# Mutating a nanobody against a uracil-DNA glycosylase-like protein

An aspartate on one of the target's helices lay against three aromatic side chains of the starting nanobody. The target was a uracil-DNA glycosylase-like domain-containing protein from Pseudomonadota, and the binder was a 120-residue VHH. Every structure and binding effect described here was computed, not measured.

Target sequence: MTRHASFPPVVDADTRILILGSLPGAASLAAGRYYAHPRNQFWRLLGAVIGTDLAGLPYDERLSTLIDHRVGLWDVIADAERPGSLDAAIRNHAPNDLQSLVARLPALRTIGFNGATAARIGRDQLGAWADRYRLIPLPSSSPARAASFEAKLARWQELMSR

Starting binder: QLQLVESGGGLVQPGGSLRLSCAASGFFLRFYNMAWVRQPHGKGLEYIATIKAFFSDTYYSDSVKGRFTISRDNAKNTLYLQMNSLKPEDTAMYYCARLSRSEDTIIDYKGQGTQVTVSS

Computed backbone of the complex, before any changes:
Amino acid sequence: MTRHASFPPVVDADTRILILGSLPGAASLAAGRYYAHPRNQFWRLLGAVIGTDLAGLPYDERLSTLIDHRVGLWDVIADAERPGSLDAAIRNHAPNDLQSLVARLPALRTIGFNGATAARIGRDQLGAWADRYRLIPLPSSSPARAASFEAKLARWQELMSR
Amino acid sequence: QLQLVESGGGLVQPGGSLRLSCAASGFFLRFYNMAWVRQPHGKGLEYIATIKAFFSDTYYSDSVKGRFTISRDNAKNTLYLQMNSLKPEDTAMYYCARLSRSEDTIIDYKGQGTQVTVSS
Repeated sequence: MTRHASFPPVVDADTRILILGSLPGAASLAAGRYYAHPRNQFWRLLGAVIGTDLAGLPYDERLSTLIDHRVGLWDVIADAERPGSLDAAIRNHAPNDLQSLVARLPALRTIGFNGATAARIGRDQLGAWADRYRLIPLPSSSPARAASFEAKLARWQELMSR
Repeated sequence: QLQLVESGGGLVQPGGSLRLSCAASGFFLRFYNMAWVRQPHGKGLEYIATIKAFFSDTYYSDSVKGRFTISRDNAKNTLYLQMNSLKPEDTAMYYCARLSRSEDTIIDYKGQGTQVTVSS
């Protein structure tokens, strides 16, 4: 059983919205990129939310565009055993230190959780800090969540609400 | 195609200073952990300075701490190593390296290097 590690956070001092997933899937780990699986809707959803064609950009330009829009990325799990790419297969996980990260983000107001696993672990890791932020559970961008793109987008648009 | 091109090496007397540069292309430096590593002739690689993605936290080996400073200019996509109070034991080939996306010290990409020679 192979241990999988998450990527470094994509943030800066101006980050206002932080989007947290659980742990990168196999395609993402192989590519070294957040949400690299071709059927994952993350880049299309977030592109629609911020009004930019993120999916059409080279990867590092996607990250630069997010930072310019004050949007950050991370995952709630630092490493874990994972025999497949599904969240249900995650075992013996080590969480990321979310409190240490958010303490370094003075402009942060909103935390979006990409999927139920991210929401559960992320809320637990925040503890009392959770009261400082608007917490938004998002329908997973994974193709395993069957809702239409439009239905997911309606929920993802809540990231931009006050 | 990723490239890392080091420059700024040369011959300098003990106690002198040099500034190394590393021009990166094909990726944006700010999104990756970057390092300077050196290899004295006939010896292995030594990690001497690391700068973390985004917040730019730095780490130095004991052999260079207090004398060397790693930095980067994201607008120019260039990594720097300021080397002060140079000693003969600093003589080595110096490489710019992009580190693996994990917290690991594994090098994903390394440049061709620039020679630094400290000698009276």

Numbering runs sequentially along each chain and follows no antibody scheme. The aspartate, target Asp60, met binder Phe28, Phe31 and Tyr32. Binder Phe54 and Phe55 covered a largely hydrophobic patch, while binder Arg30 and Asp57 formed salt bridges with target Asp12 and Arg104, respectively. Each step mutated the baseline, meaning the best design so far, and was compared with it.

## Step 1: Phe27Lys

Introduced into the starting binder, Phe27Lys produced a predicted loss in binding. Both side chains only grazed target Asp60. Elsewhere, binder Phe54 gained target Val11, but the binder lost Phe28's backbone hydrogen bond and Tyr32's packing with target Asp60, along with Arg101's contact with target Gly32. The cost may therefore have been indirect, through loop shape.

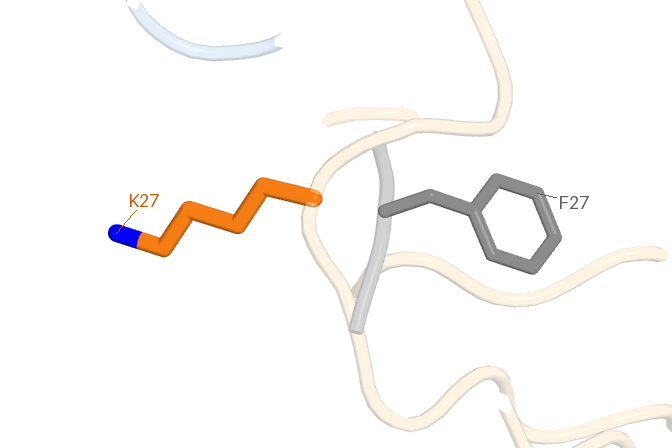
Phe27Lys, with the old binder laid onto the new pose, the old side chain gray, the new one orange and no target residue (otherwise blue) near enough to draw. These views use one predicted model apiece and draw its polar contacts as dashes; the text counts only contacts that most of the models share.

## Step 2: Phe28Asp

Phe28Asp came next, and the predicted verdict was a loss. Aspartate kept the backbone hydrogen bond and packing with target Asp60 but gave up target Glu61. A negative charge beside two acidic residues was probably unfavorable.

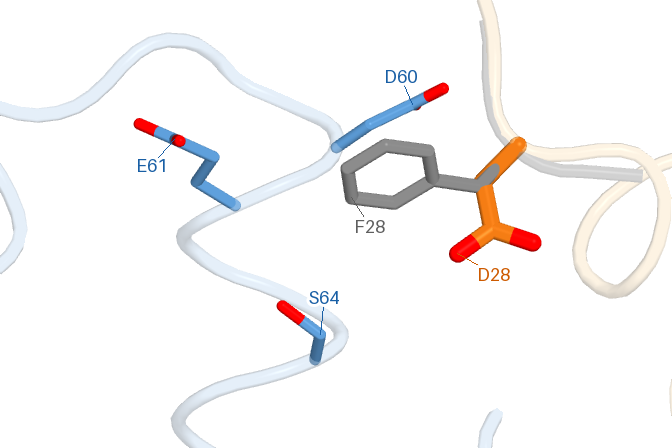
Phe28Asp with target Asp60, Glu61 and Ser64.

## Step 3: Tyr32Phe

Compared with the baseline, the binder carrying Tyr32Phe showed a large loss of predicted affinity. Tyrosine had packed against target Asp60 and hydrogen-bonded to it, whereas the mutant could not be placed reliably. Since phenylalanine lacks only the hydroxyl, that bond was likely an anchor.

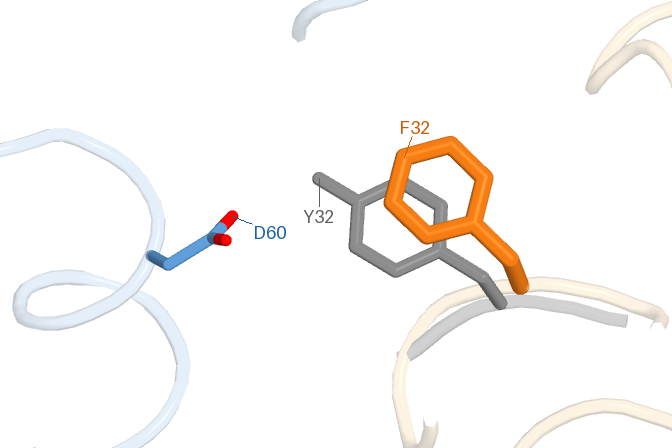
Tyr32Phe with target Asp60.

## Step 4: Phe27Lys, Phe28His and Phe54Tyr

Three more polar replacements, Phe27Lys, Phe28His and Phe54Tyr, weakened modelled binding. Binder His28 kept its hold on target Asp60 and hydrogen-bonded to Glu61, while binder Tyr54 added target Pro8 to Pro9 and Val10. Binder Lys27 still only brushed target Asp60. It had been unfavorable alone, but its share here could not be separated.

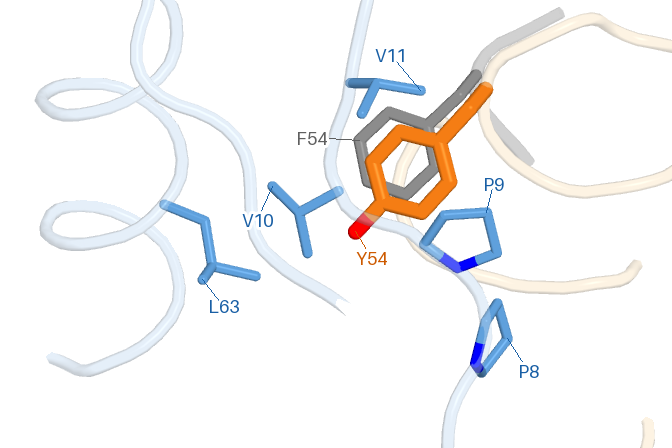
Phe54Tyr with target Pro8, Pro9, Val10, Val11 and Leu63.

## Step 5: Phe31Trp

Placed in the baseline, Phe31Trp lowered predicted binding. Phenylalanine had rested on target Asp60, Leu63 and Ser64. The larger indole may have fitted poorly against this helix, though no dependable pose emerged to show it.

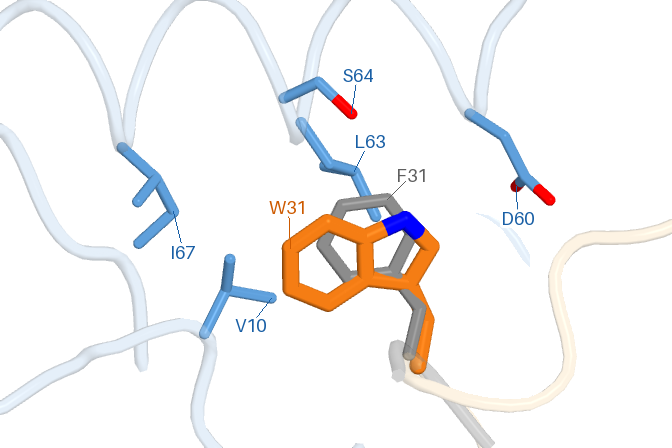
Phe31Trp with target Val10, Asp60, Leu63, Ser64 and Ile67.

## Step 6: Phe54Ile

For Phe54Ile, the computed verdict was neutral. Isoleucine kept target Pro9 and traded Val10 for Val11 and Leu101, while binder Phe31 shifted from target Asp60 to Val10. This nonpolar patch apparently did not require a ring at binder position 54. The mutation was not carried forward.

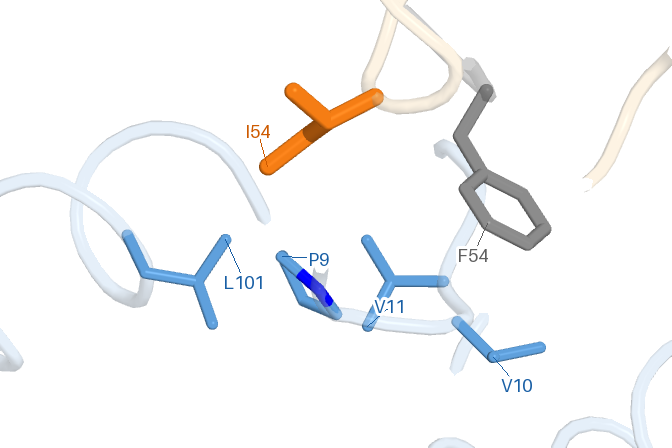
Phe54Ile with target Pro9, Val10, Val11 and Leu101.

## Step 7: Phe31Val

Relative to the baseline, the Phe31Val binder showed essentially unchanged predicted affinity. Valine still reached target Asp60, Leu63 and Ser64, and binder Arg30 gained hydrogen bonds to target Ser64 and packing against Ile67. Possibly offsetting this, binder Phe28 lost its backbone bond to target Asp60, and binder Phe54 and Arg101 lost target Pro9 and Phe7, respectively. The baseline kept Phe31.

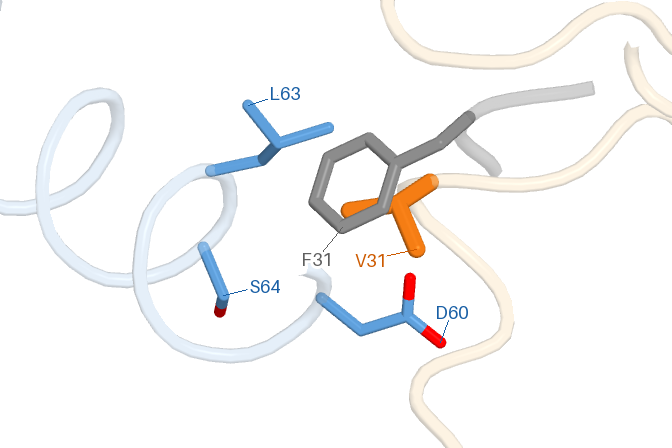
Phe31Val with target Asp60, Leu63 and Ser64.

## Step 8: Phe31Tyr

An added hydroxyl, Phe31Tyr, weakened predicted binding. The ring kept the same partners and gained a hydrogen bond to the backbone of target Ser64, so the contacts did not explain the loss. The bond may not have repaid the cost of stripping water from the hydroxyl.

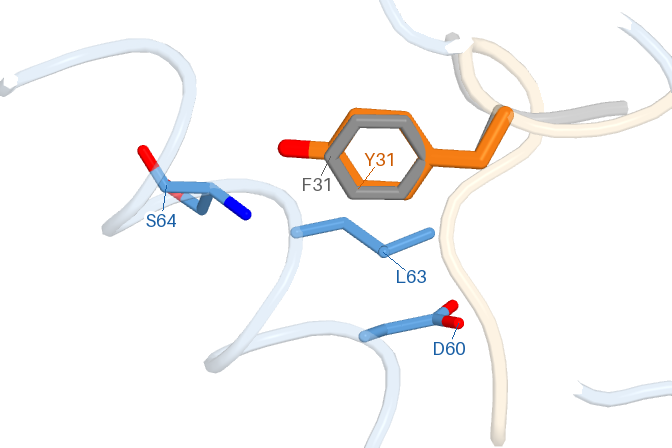
Phe31Tyr with target Asp60, Leu63 and Ser64.

## Step 9: Phe31Met

Introduced into the baseline, Phe31Met produced a large drop in computed binding. No trustworthy pose replaced the packing on target Asp60, Leu63 and Ser64. Because valine had been tolerated, methionine's flexibility or shape seemed a likelier cause than the missing ring.

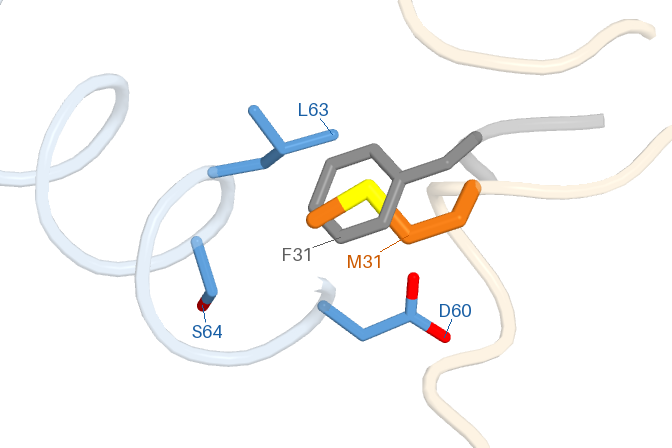
Phe31Met with target Asp60, Leu63 and Ser64.

## Step 10: Phe55Trp, Asp57His and Arg101Tyr

Phe55Trp, Asp57His and Arg101Tyr were assessed together, and the predicted verdict was a loss. Binder Trp55 lost target Leu101, and binder His57 gave up the salt bridge to target Arg104. Binder Tyr101 added packing on target Pro8 and Leu29 and a hydrogen bond to the latter's backbone, while binder Phe31 gained target Val10. These additions apparently did not compensate, although no single mutation could be blamed.

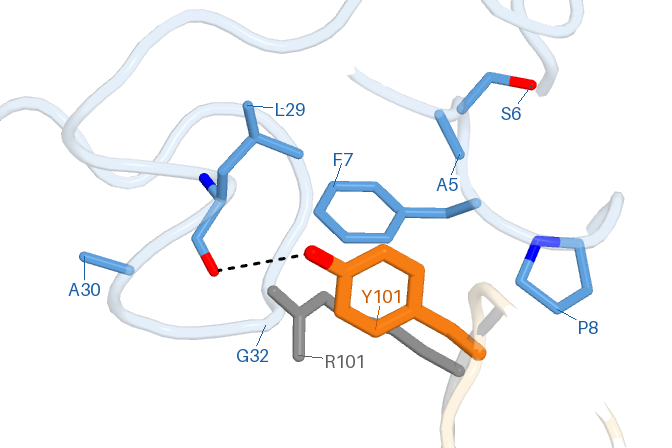
Arg101Tyr with nearby target residues, including Phe7, Pro8, Leu29 and Gly32.

## Step 11: Asp57Gly

Against the baseline, the binder carrying Asp57Gly showed lower predicted affinity. Glycine made no lasting target contact, although binder Phe31 picked up target Val10. This single mutation suggested that pairing a carboxylate with target Arg104 mattered, though glycine could also have loosened the loop.

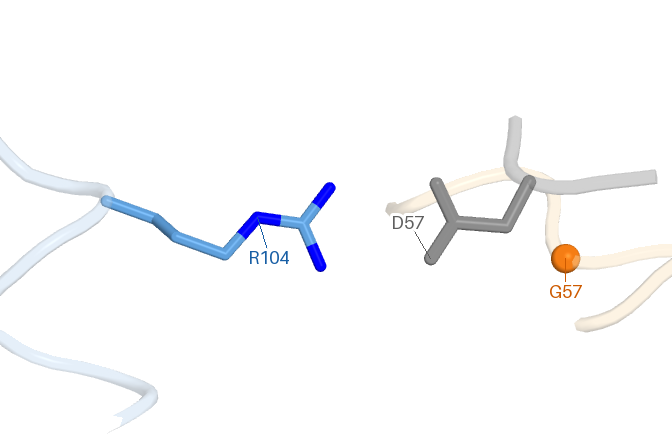
Asp57Gly with target Arg104.

## Step 12: Arg101Pro

A change in the binder's third recognition loop, Arg101Pro, greatly strengthened predicted binding. Proline lay against target Phe7 and Gly32, as arginine had, so the contacts did not explain the gain. It may have stiffened the loop in a suitable shape or removed a charge ill suited to this surface. This design became the baseline.

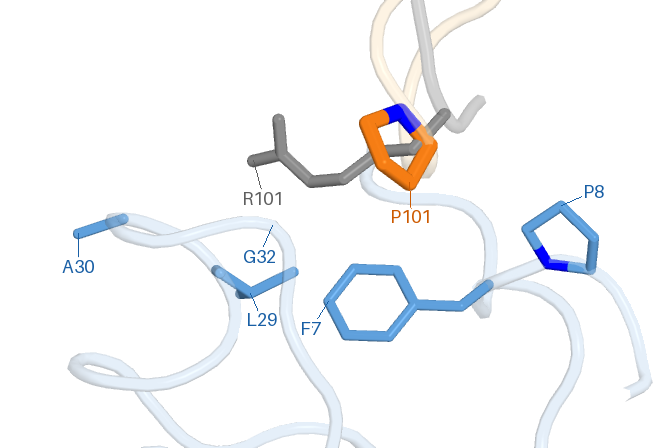
Arg101Pro with target Phe7, Pro8, Leu29, Ala30 and Gly32.

## Step 13: Phe27Arg, Phe54Met and Phe55Trp

Added to the new baseline, Phe27Arg, Phe54Met and Phe55Trp produced a predicted loss in binding. Binder Arg27 formed a salt bridge with target Asp68, and binder Met54 exchanged target Val10 for Leu101. Binder Trp55 kept target Arg104 but lost Val11 and Leu101.

Other contacts appeared, including a salt bridge from binder Arg98 to target Asp60. However, binder Asp57 lost its salt bridge, and binder Phe28 lost its backbone bond to target Asp60 and its packing on Glu61. The new charge pairs seemed not to make up for the contacts displaced.

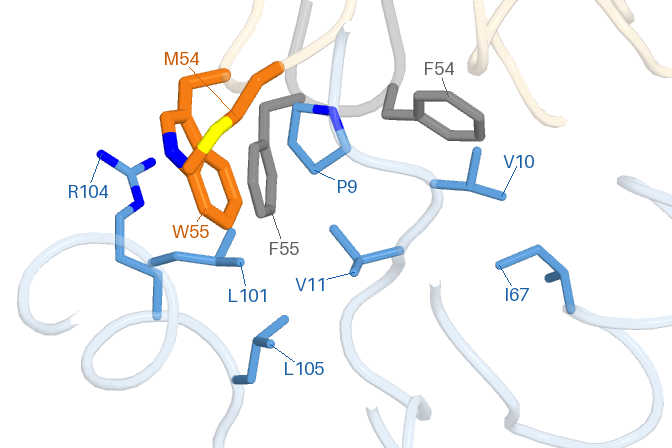
Phe55Trp and Phe54Met with target Pro9, Val10, Val11, Ile67, Leu101, Arg104 and Leu105.

## Step 14: Phe54Ala, Thr105His and Ile106Val

For Phe54Ala, Thr105His and Ile106Val together, the computed verdict was a gain. Binder Ala54 kept only target Pro9, while binder Phe31 gained target Ile67. Binder positions 105 and 106 made no persistent target contact before or after. The smaller alanine may have let the binder settle differently, but the gain could not be assigned to any one mutation. All three joined Pro101 in the baseline.

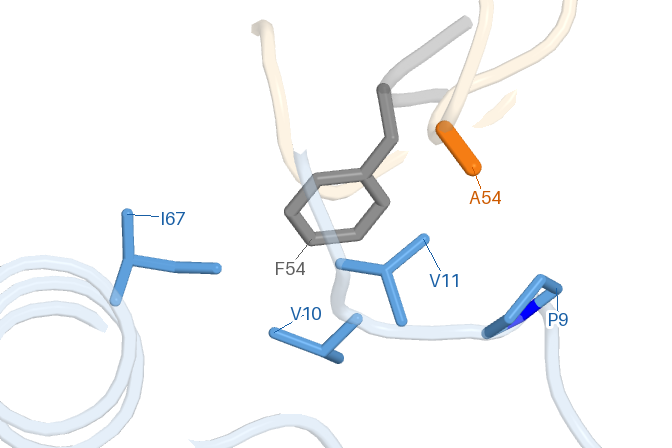
Phe54Ala with target Pro9, Val10, Val11 and Ile67.

## Step 15: Phe27Pro

Compared with that baseline, the Phe27Pro binder showed a loss of predicted affinity. Both residues merely skimmed target Asp60, leaving the result unexplained by contacts. As with lysine, removing the ring may have deprived the binder's own loop of support.

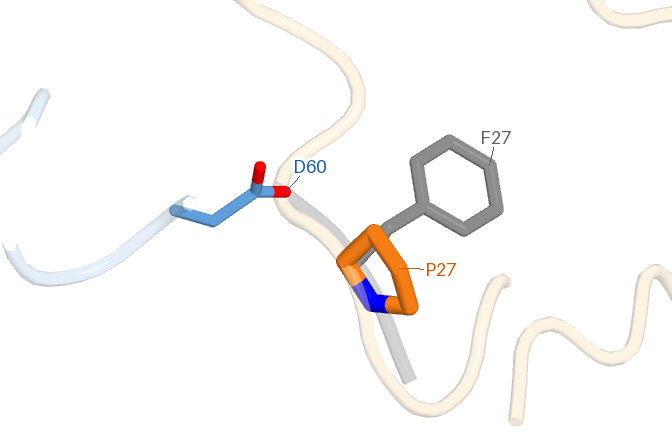
Phe27Pro with target Asp60.

## Step 16: Phe28Leu, Glu103Asn and Asp108Glu

A triple change in the binder, Phe28Leu, Glu103Asn and Asp108Glu, left modelled binding about as it was. Leucine retained the backbone bond and packing with target Asp60 but lost Glu61 and Ser64. The other two positions had no stable target contact in either form. This suggested that Phe28Asp had suffered more from its charge than from lost packing. The baseline stayed unchanged.

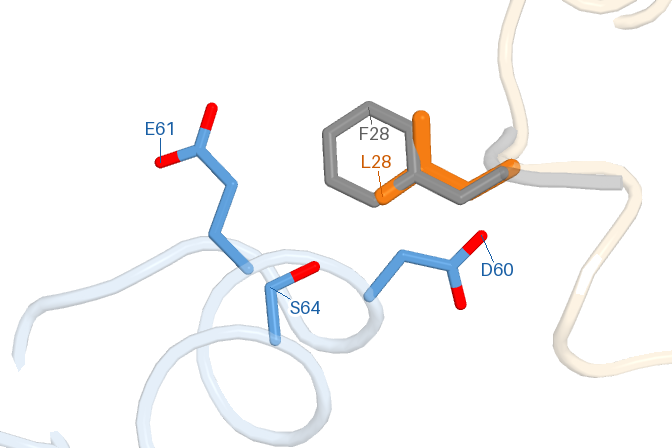
Phe28Leu with target Asp60, Glu61 and Ser64.

## Step 17: Phe55Met, Pro101Lys and Ser102Ala

Introduced into the baseline, Phe55Met, Pro101Lys and Ser102Ala produced a large predicted loss in binding. Binder Met55 kept target Arg104 but lost Val11, Leu101 and Leu105. Binder Lys101 traded target Gly32 for Pro8, and binder Ala102 only brushed target Ala5, Phe7 and Leu29, where serine had packed against Phe7. Lost hydrophobic packing and a looser loop were both plausible causes, but neither was isolated.

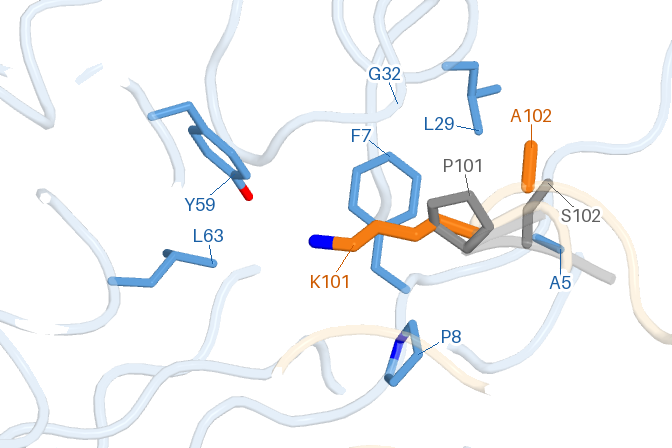
Pro101Lys and Ser102Ala with target Ala5, Phe7, Pro8, Leu29, Gly32, Tyr59 and Leu63.

## The resulting design

The best design was the one from step 14, carrying Phe54Ala, Arg101Pro, Thr105His and Ile106Val. Its predicted binding was far better than the starting binder's, and its interface was modelled with confidence.

Final binder: QLQLVESGGGLVQPGGSLRLSCAASGFFLRFYNMAWVRQPHGKGLEYIATIKAAFSDTYYSDSVKGRFTISRDNAKNTLYLQMNSLKPEDTAMYYCARLSPSEDHVIDYKGQGTQVTVSS

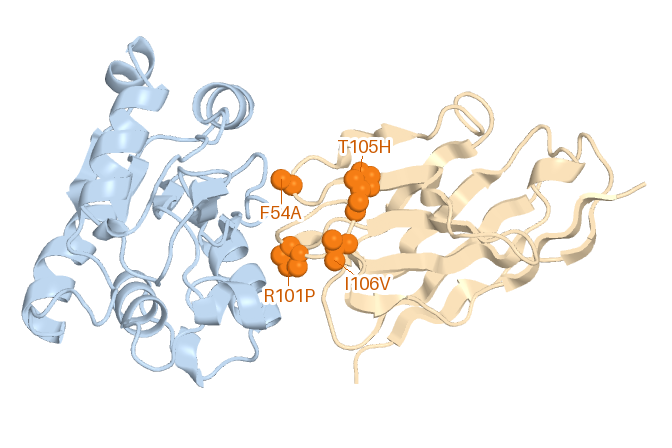
The final complex, with the target pale blue, the binder pale orange and side chains that differ from the start as orange spheres.

## What this target wants from a binder

Around target Asp60, the predictions favored a tyrosine at binder position 32 to donate a hydrogen bond, and a hydrophobic residue at 28 with its backbone bond intact. Binder position 31 accepted phenylalanine or valine against the same helix, and position 27 did best as phenylalanine despite making little contact.

Elsewhere, they favored binder Phe55 against target Val11, Leu101, Arg104 and Leu105, and binder Asp57 paired with target Arg104. The salt bridge from binder Arg30 to target Asp12 persisted but was never tested. Binder Pro101, beside target Phe7 and Gly32, gave the clearest predicted gain, while binder position 54 tolerated smaller nonpolar side chains.

The predictions argued against a binder with no hydroxyl at 32, aspartate at 28, lysine or proline at 27, glycine at 57, or tryptophan, tyrosine or methionine at 31. Every combination that replaced binder Phe55 also fared worse, even when it added contacts elsewhere.